Designing a minibinder against a DUF1992 domain-containing protein

The target is a DUF1992 domain-containing protein from Chloroflexota.

Target sequence: MANDKWQSYIDKIIEEAREHGEFDLADTKGKKLKEETTEALAGEKAMANKILANSGHAPPFLMKKREIDEKLEQERTRLVRYALRRQRLLQAANGAPTPDQATALREQAARDWQWAIEQFEKVIPDLNKQIGMFNLMNKIPNMHKMKIRMEWEIERAEKQLNDSES

Starting binder: SPPPGTVDLAEGERLVRELVPDPALREVTLRIVRLVFRVVRAHGEPVLPRPVFMGMLEKIRETFDEVN

Structure prediction before any mutation:
């Protein structure tokens, strides 16, 4: 019964924080309009994929390909988001009022980027196992998937960020 | 040290830093934990039951994932 008392306060505080945007990635505050558009497009894409899967006309290996591609896209999107966060932290460091603040921001950028790389690295073994299984199932040579390498994914994310900045 | 089965603010902050490695989620989690303990201490309690604290961390993570 005491747990129910605190649970009510906890729930209210979490919901208030959500409504105030505290759960949004901090360095993208001015991008809420873009995030809403991206969420709408992602929702429509997810619905279309579900309809195709439920229609029953896709071969099992194409459904497996779709699962792999969707997970990989999710992980790539997260990595690009953290690359952008790194860029924003480094830009903030360049404008920081004091050298100590600039150093702290650069150190934060390095730590957070390394964390994001490590999270991507943690999913690669399972994705590569699924890719191996897909390639064994697939009889169409031009649909073979390359194994995922972290150094290439880092380069892809940095290139994507630089292309969008220009 | 707080009694067994409970968490005070200092232990809560230590647990968040240990258990929440995502820097964005960690920042949000620490902020919410501090607000919750402000309320708890305003009611004269220095601690939360550990299951309530851990459930709070899970709800914060779930909300973060829903938004992102």
């Amino acid at each position: 019964m005491a747990n129910d008392k605190w649970q009510s306060y906890i729930d209210k505080i979490i919901e208030e924080a959500r409504e105030h945007g505290e759960f949004d990635l901090a360095d993208t505050k001015g991008k809420k309009l873009k995030e809403e558009t991206t969420e709408a497009l992602a929702g429509e894409k997810a619905m279309a994929n579900k309809i195709l899967a439920n229609s029953g006309h896709a071969p099992p290996f194409l459904m497996k390909k779709r699962e792999i591609d969707e997970k990989l896209e999710q992980e790539r999107t997260r990595l690009v988001r953290y690359a952008l966060r790194r860029q924003r932290l480094l830009q903030a460091a360049n404008g920081a009022p004091t050298p100590d603040q600039a150093t702290a921001l650069r150190e934060q950028a390095a730590r957070d980027w390394q964390w994001a790389i490590e999270q991507f690295e943690k999913v690669i073994p399972d994705l590569n196992k699924q890719i191996g299984m897909f390639n064994l199932m697939n009889k169409i040579p031009n649909m073979h998937k390359m194994k995922i390498r972290m150094e290439w994914e880092i380069e892809r994310a940095e290139k994507q960020l630089n292309d969008s900045e220009s | 040290s707080p009694p067994p089965g409970t968490v005070d603010l200092a232990e809560g902050e230590r647990l968040v830093r240990e258990l929440v490695p995502d820097p964005a989620l960690r920042e949000v989690t620490l902020r919410i934990v501090r607000l919750v303990f402000r309320v708890v201490r305003a009611h004269g309690e220095p601690v939360l039951p550990r299951p309530v604290f851990m459930g709070m961390l899970e709800k914060i993570r779930e909300t973060f994932d829903e938004v992102n």

All structures and binding effects described here are computed predictions, not measurements.

Candidate 1 makes the substitutions A24P+V67R in the starting binder. A24, in helix 2, grazes target L25, while V67, in helix 3, rests on target R18 and F23. Computed binding goes down. P24 reaches target L25, Y82 and R85, and R67 forms a salt bridge with target D24 but sits near target R18. Repulsion between the arginines may outweigh the gains, though the proline could also be responsible.

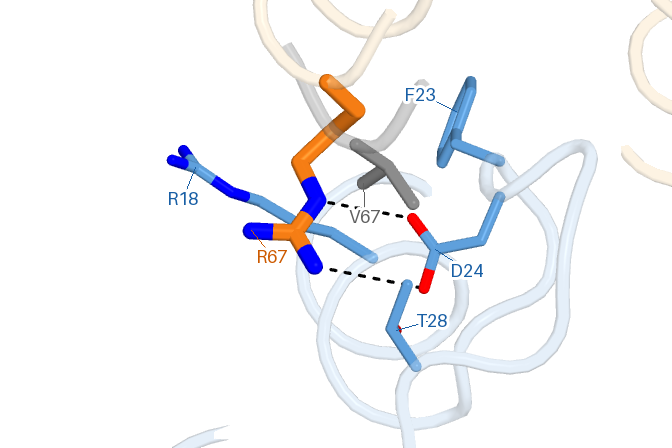
V67R near target R18, F23 and D24, with the old side chain gray, the new one orange and target residues blue. Each close-up shows one of several predicted models, with close polar atoms joined by dashes; some don't hold up in repeat predictions, and the text doesn't count them.

Candidate 2 is H43Y+M56W. H43, in helix 2, lies against target W6 and Y9, hydrogen bonding to the latter, and M56, in helix 3, touches target I10. Computed binding goes down sharply, and no reliable pose emerges. The larger rings may not fit these sites.

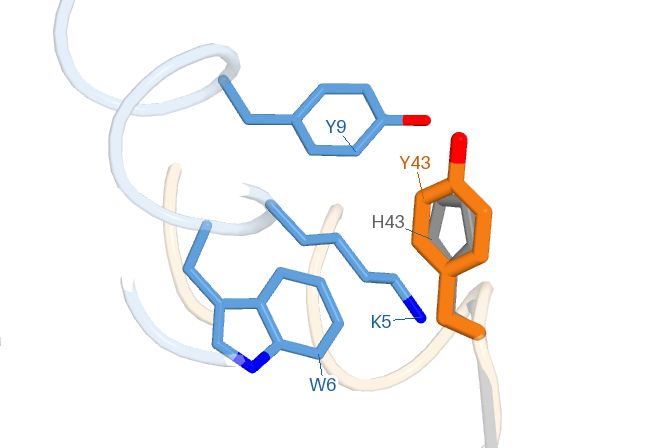
H43Y beside target K5, W6 and Y9.

Candidate 3, H43I+F64R, changes the same histidine along with a helix 3 contact to target F23 and L25. The pair sends computed binding down. The pose is uncertain, but isoleucine cannot keep the histidine's hydrogen bond, and charged arginine probably suits a nonpolar patch poorly.

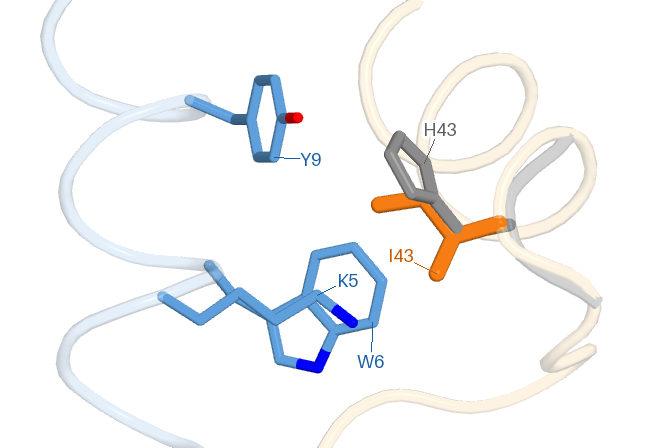
H43I beside target K5, W6 and Y9.

Candidate 4, P21R+D22P+P23A, rewrites the entry to helix 2, where none of the three residues steadily touches the target. Computed binding is essentially unchanged. The pose shifts, yet the new residues also find no lasting partners, which may be why they matter little.

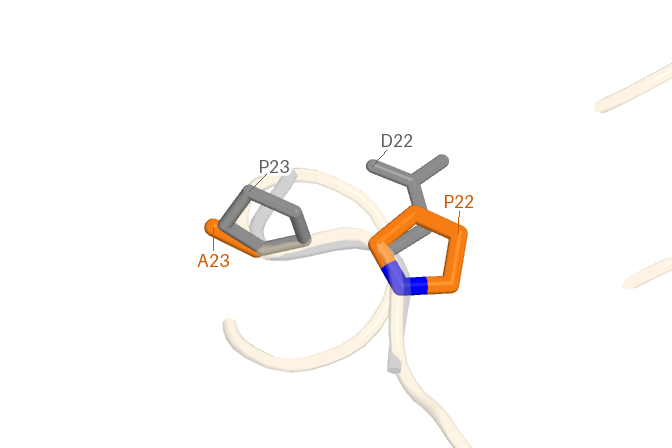
P23A and D22P, with no target residue close enough to draw.

Candidate 5 combines D22E+A24L+E66R. D22 has no steady partner, A24 only brushes target L25, and E66, in helix 3, forms a salt bridge with target R18. Computed binding stays about level. Binder E22 now reaches target Y82 and W115, and L24 settles against target L25, Y82 and R85. R66, however, faces the like charge of target R18, so gains and losses may cancel.

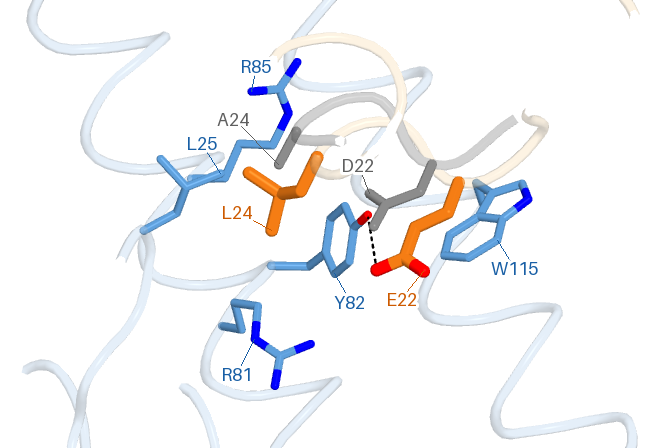
A24L and D22E among target L25, Y82, R85 and W115.

In candidate 6, P21S+E45R+E66Q, the old P21 makes no steady contact, loop residue E45 leans on target W6, and E66 pairs with target R18. Computed binding goes down, with no dependable pose. Losing the salt bridge is one plausible cost, and reversing the charge beside target W6 is another.

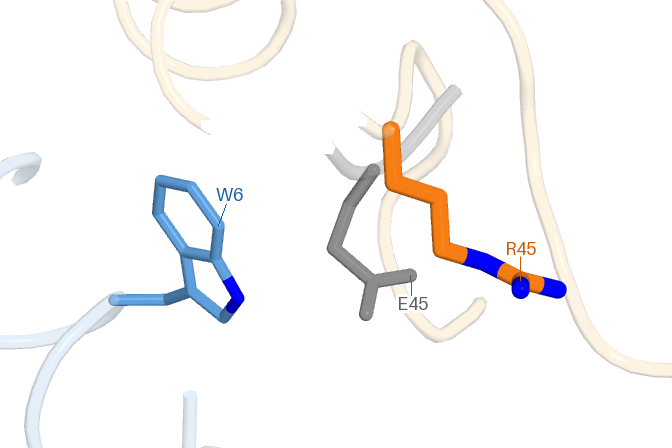
E45R next to target W6.

Candidate 7 is P21V+E27L+V67W. Of the old residues, only V67 holds steady contacts, with target R18 and F23. Here computed binding goes down. Tryptophan may be too bulky there, but the binder cannot be placed reliably enough to tell.

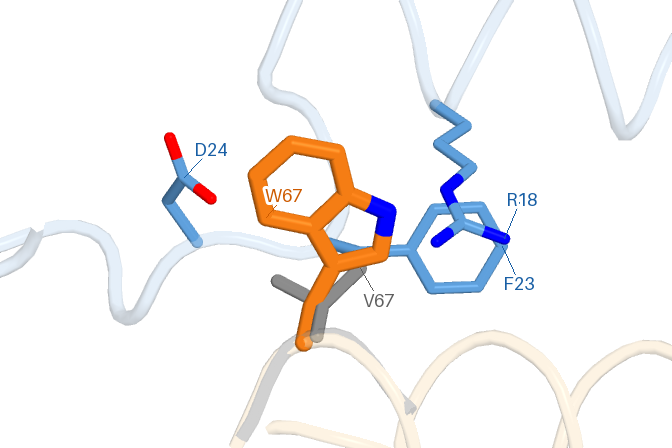
V67W near target R18, F23 and D24.

Candidate 8 carries D22E+V36M. D22 is unengaged, while V36, in helix 2, touches target I10 and I13. Computed binding goes up, and this design replaces the starting binder as the current lead. M36 keeps both contacts and adds target W6 and Y9, while binder L35 picks up target M47 and A48. Binder E22 finds no steady partner, so the long, flexible methionine filling a hydrophobic patch is the likelier cause, although it is not tested alone.

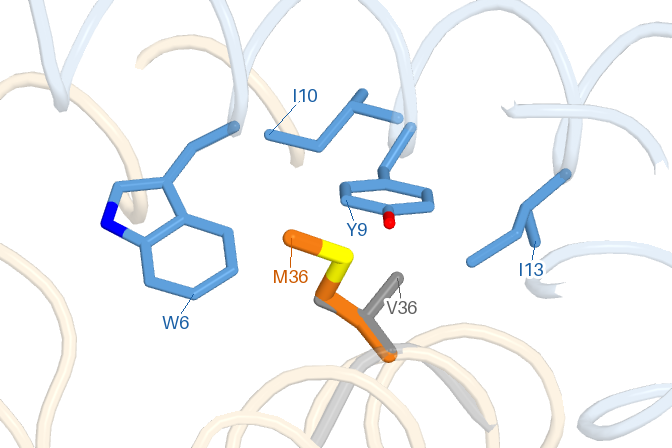
V36M among target W6, Y9, I10 and I13.

Candidate 9 adds L48F+I60K+V67W to that lead. Loop residue L48 touches target W6, I60 in helix 3 covers target I14 and F23, and V67 meets target R18, F23 and D24. Computed binding goes far down, and the pose is unresolved. Burying a lysine among hydrophobic residues is probably costly, and the larger rings may add crowding.

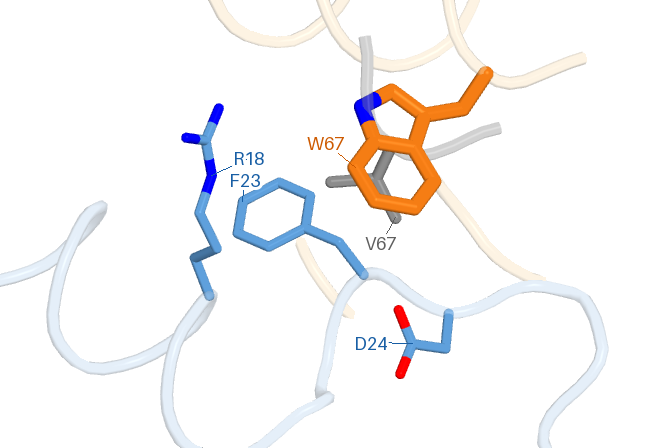
V67W beside target R18, F23 and D24.

Candidate 10 is V28E+A42D+L48F. In helix 2, V28 lies on target E22 and F23 and A42 on target L52, while L48 contacts target W6. The result is a large drop in computed binding, without a trustworthy pose. Both acids replace nonpolar contacts, and E28 may also be repelled by target E22.

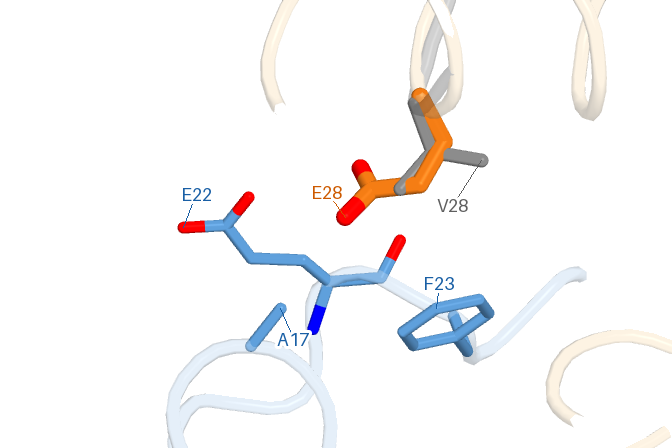
V28E near target A17, E22 and F23.

Candidate 11 makes R38A+L48F+E66V. R38, in helix 2, pairs with target E44 and touches target K45 and A48; L48 meets target W6, and E66 pairs with target R18. Computed binding goes down steeply. No pose is convincing, but neither salt bridge can survive these changes. Every candidate containing L48F falls heavily, which makes it suspect without isolating it.

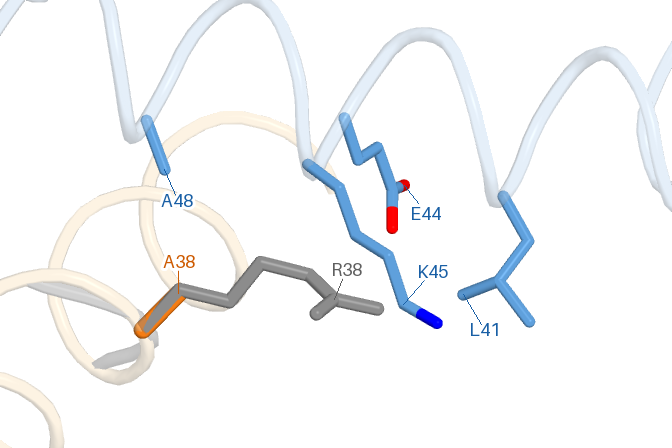
R38A beside target E44, K45 and A48.

Candidate 12, R31N+T63W, replaces a helix 2 salt bridge to target E22 and a helix 3 contact with target I14 and F23. Computed binding goes down a long way. N31 merely skims target L33. W63 keeps the threonine's contacts and adds target R18, which loses its pairing with binder E66. The extra packing apparently cannot repay the lost salt bridges.

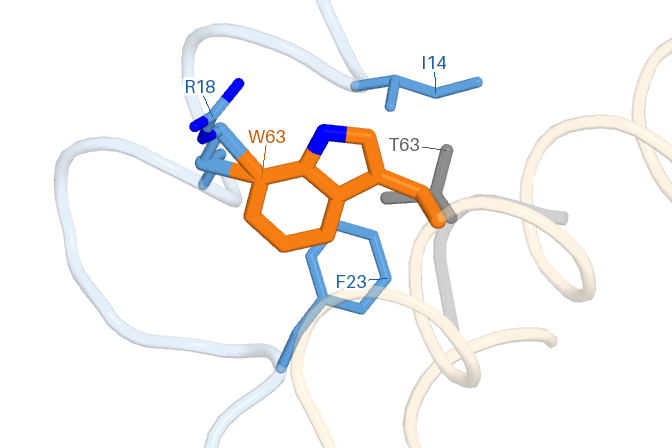
T63W against target I14, R18 and F23.

Candidate 13 is L35R+R38K, both in helix 2. L35 touches target I13, M47 and A48, and R38 pairs with target E44. Computed binding barely moves. In a shifted pose, R35 keeps target I13 and forms a salt bridge with target E22, K38 has no steady partner, and binder E22 and P23 reach target W115. One set of contacts seems to be traded for another of similar worth.

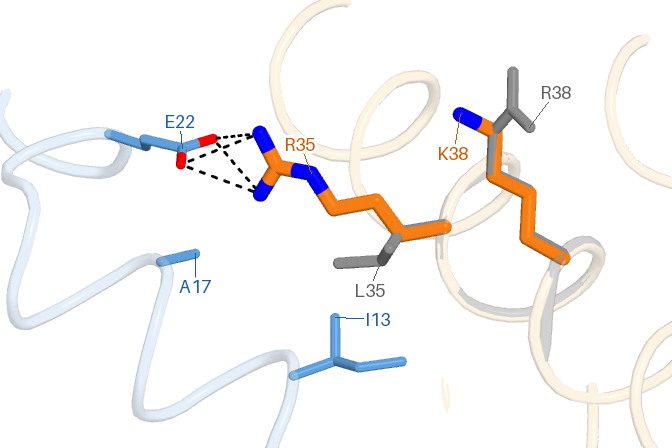
L35R and R38K with target I13, A17 and E22.

Candidate 14, M36Y+E66D, alters the methionine lying on target W6, Y9, I10 and I13 and the glutamate paired with target R18. Computed binding goes down markedly, leaving the pose in doubt. A rigid tyrosine may not fit where methionine can bend, and aspartate may be too short to reach the arginine.

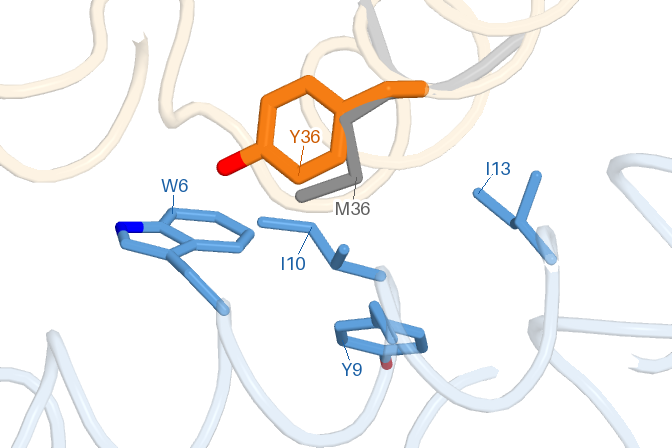
M36Y among target W6, Y9, I10 and I13.

Candidate 15 combines A24M+L35R+E45D. A24 hardly reaches target L25, L35 touches target I13, M47 and A48, and E45 rests on target W6. With these, computed binding goes up, and all three pass into the current lead. The pose shifts, and M24 nestles among target L25, A26, R81, Y82 and R85, with a backbone hydrogen bond to that tyrosine. Binder E22 gains target Y82 and W115, and R35 pairs with target E22, while D45 has no steady contact and R38 loses its salt bridge. Since L35R also appears in a neutral candidate, the broad packing of M24 is a likely contributor, though the effects cannot be separated.

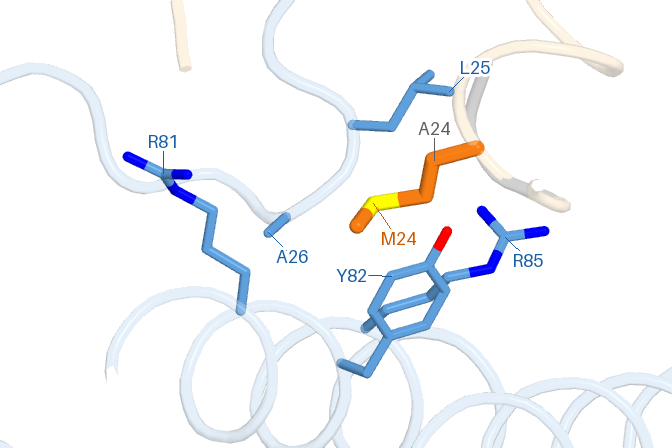
A24M among target L25, A26, R81, Y82 and R85.

Candidate 16 is V39I+K59Y+F64Y. V39, in helix 2, touches target Y9; in helix 3, K59 forms a salt bridge with target D11 and F64 lies on target F23. Computed binding goes up, making this the current lead. I39 extends to target I13, Y59 trades the salt bridge for packing against target D11 and I14, and Y64 keeps target F23. Binder D45 also pairs with target K5 and touches target W6. Fuller coverage of this target helix may explain the gain, but no single substitution can claim it.

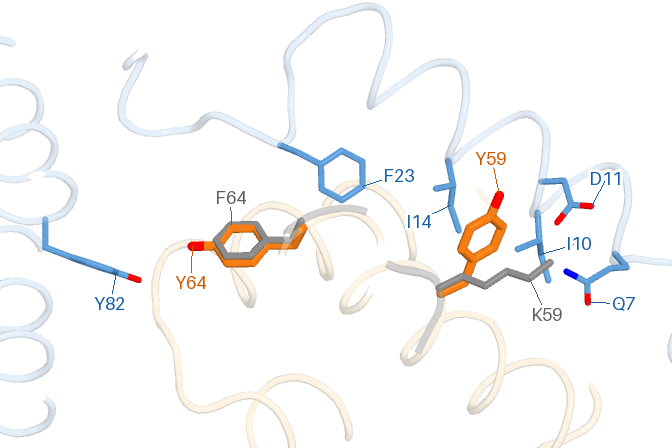
K59Y and F64Y with target D11, I14, F23 and Y82.

The best design overall is candidate 16, which carries D22E+A24M+L35R+V36M+V39I+E45D+K59Y+F64Y. Its computed binding is far above that of the starting binder, and its interface is predicted with confidence.

Final binder: SPPPGTVDLAEGERLVRELVPEPMLREVTLRIVRRMFRIVRAHGDPVLPRPVFMGMLEYIRETYDEVN

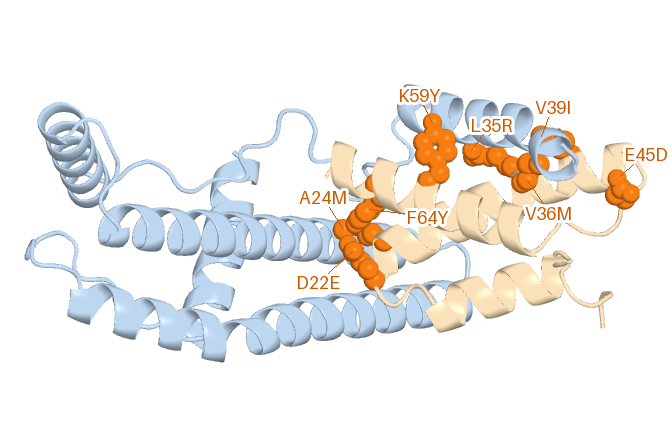
The whole final complex, with the target pale blue, the binder pale orange and side chains that differ from the start as orange spheres.

The predictions favor a binder that covers the target's hydrophobic stripe of W6, Y9, I10, I13, I14 and F23. Nonpolar side chains at binder positions 28, 32, 36, 39, 40, 48, 56, 60 and 67 do much of this work, with flexible methionine at 36, supported by histidine at 43 and aromatic rings at 59 and 64. A long nonpolar residue at 24, together with binder E22 and P23, extends the interface toward target Y82, R85 and W115. Around this core, the favored design matches charges: binder R31 and R35 with target E22, binder E66 with target R18, binder D45 with target K5, and binder E27 with target R85.

Because substitutions come in groups, the warnings are less certain. The predictions disfavor candidates that put charge at binder positions 28, 42, 60, 64 or 67, place larger aromatic rings at 36, 43, 48, 56, 63 or 67, or give up the salt bridges to target R18 and E22 without a compensating gain.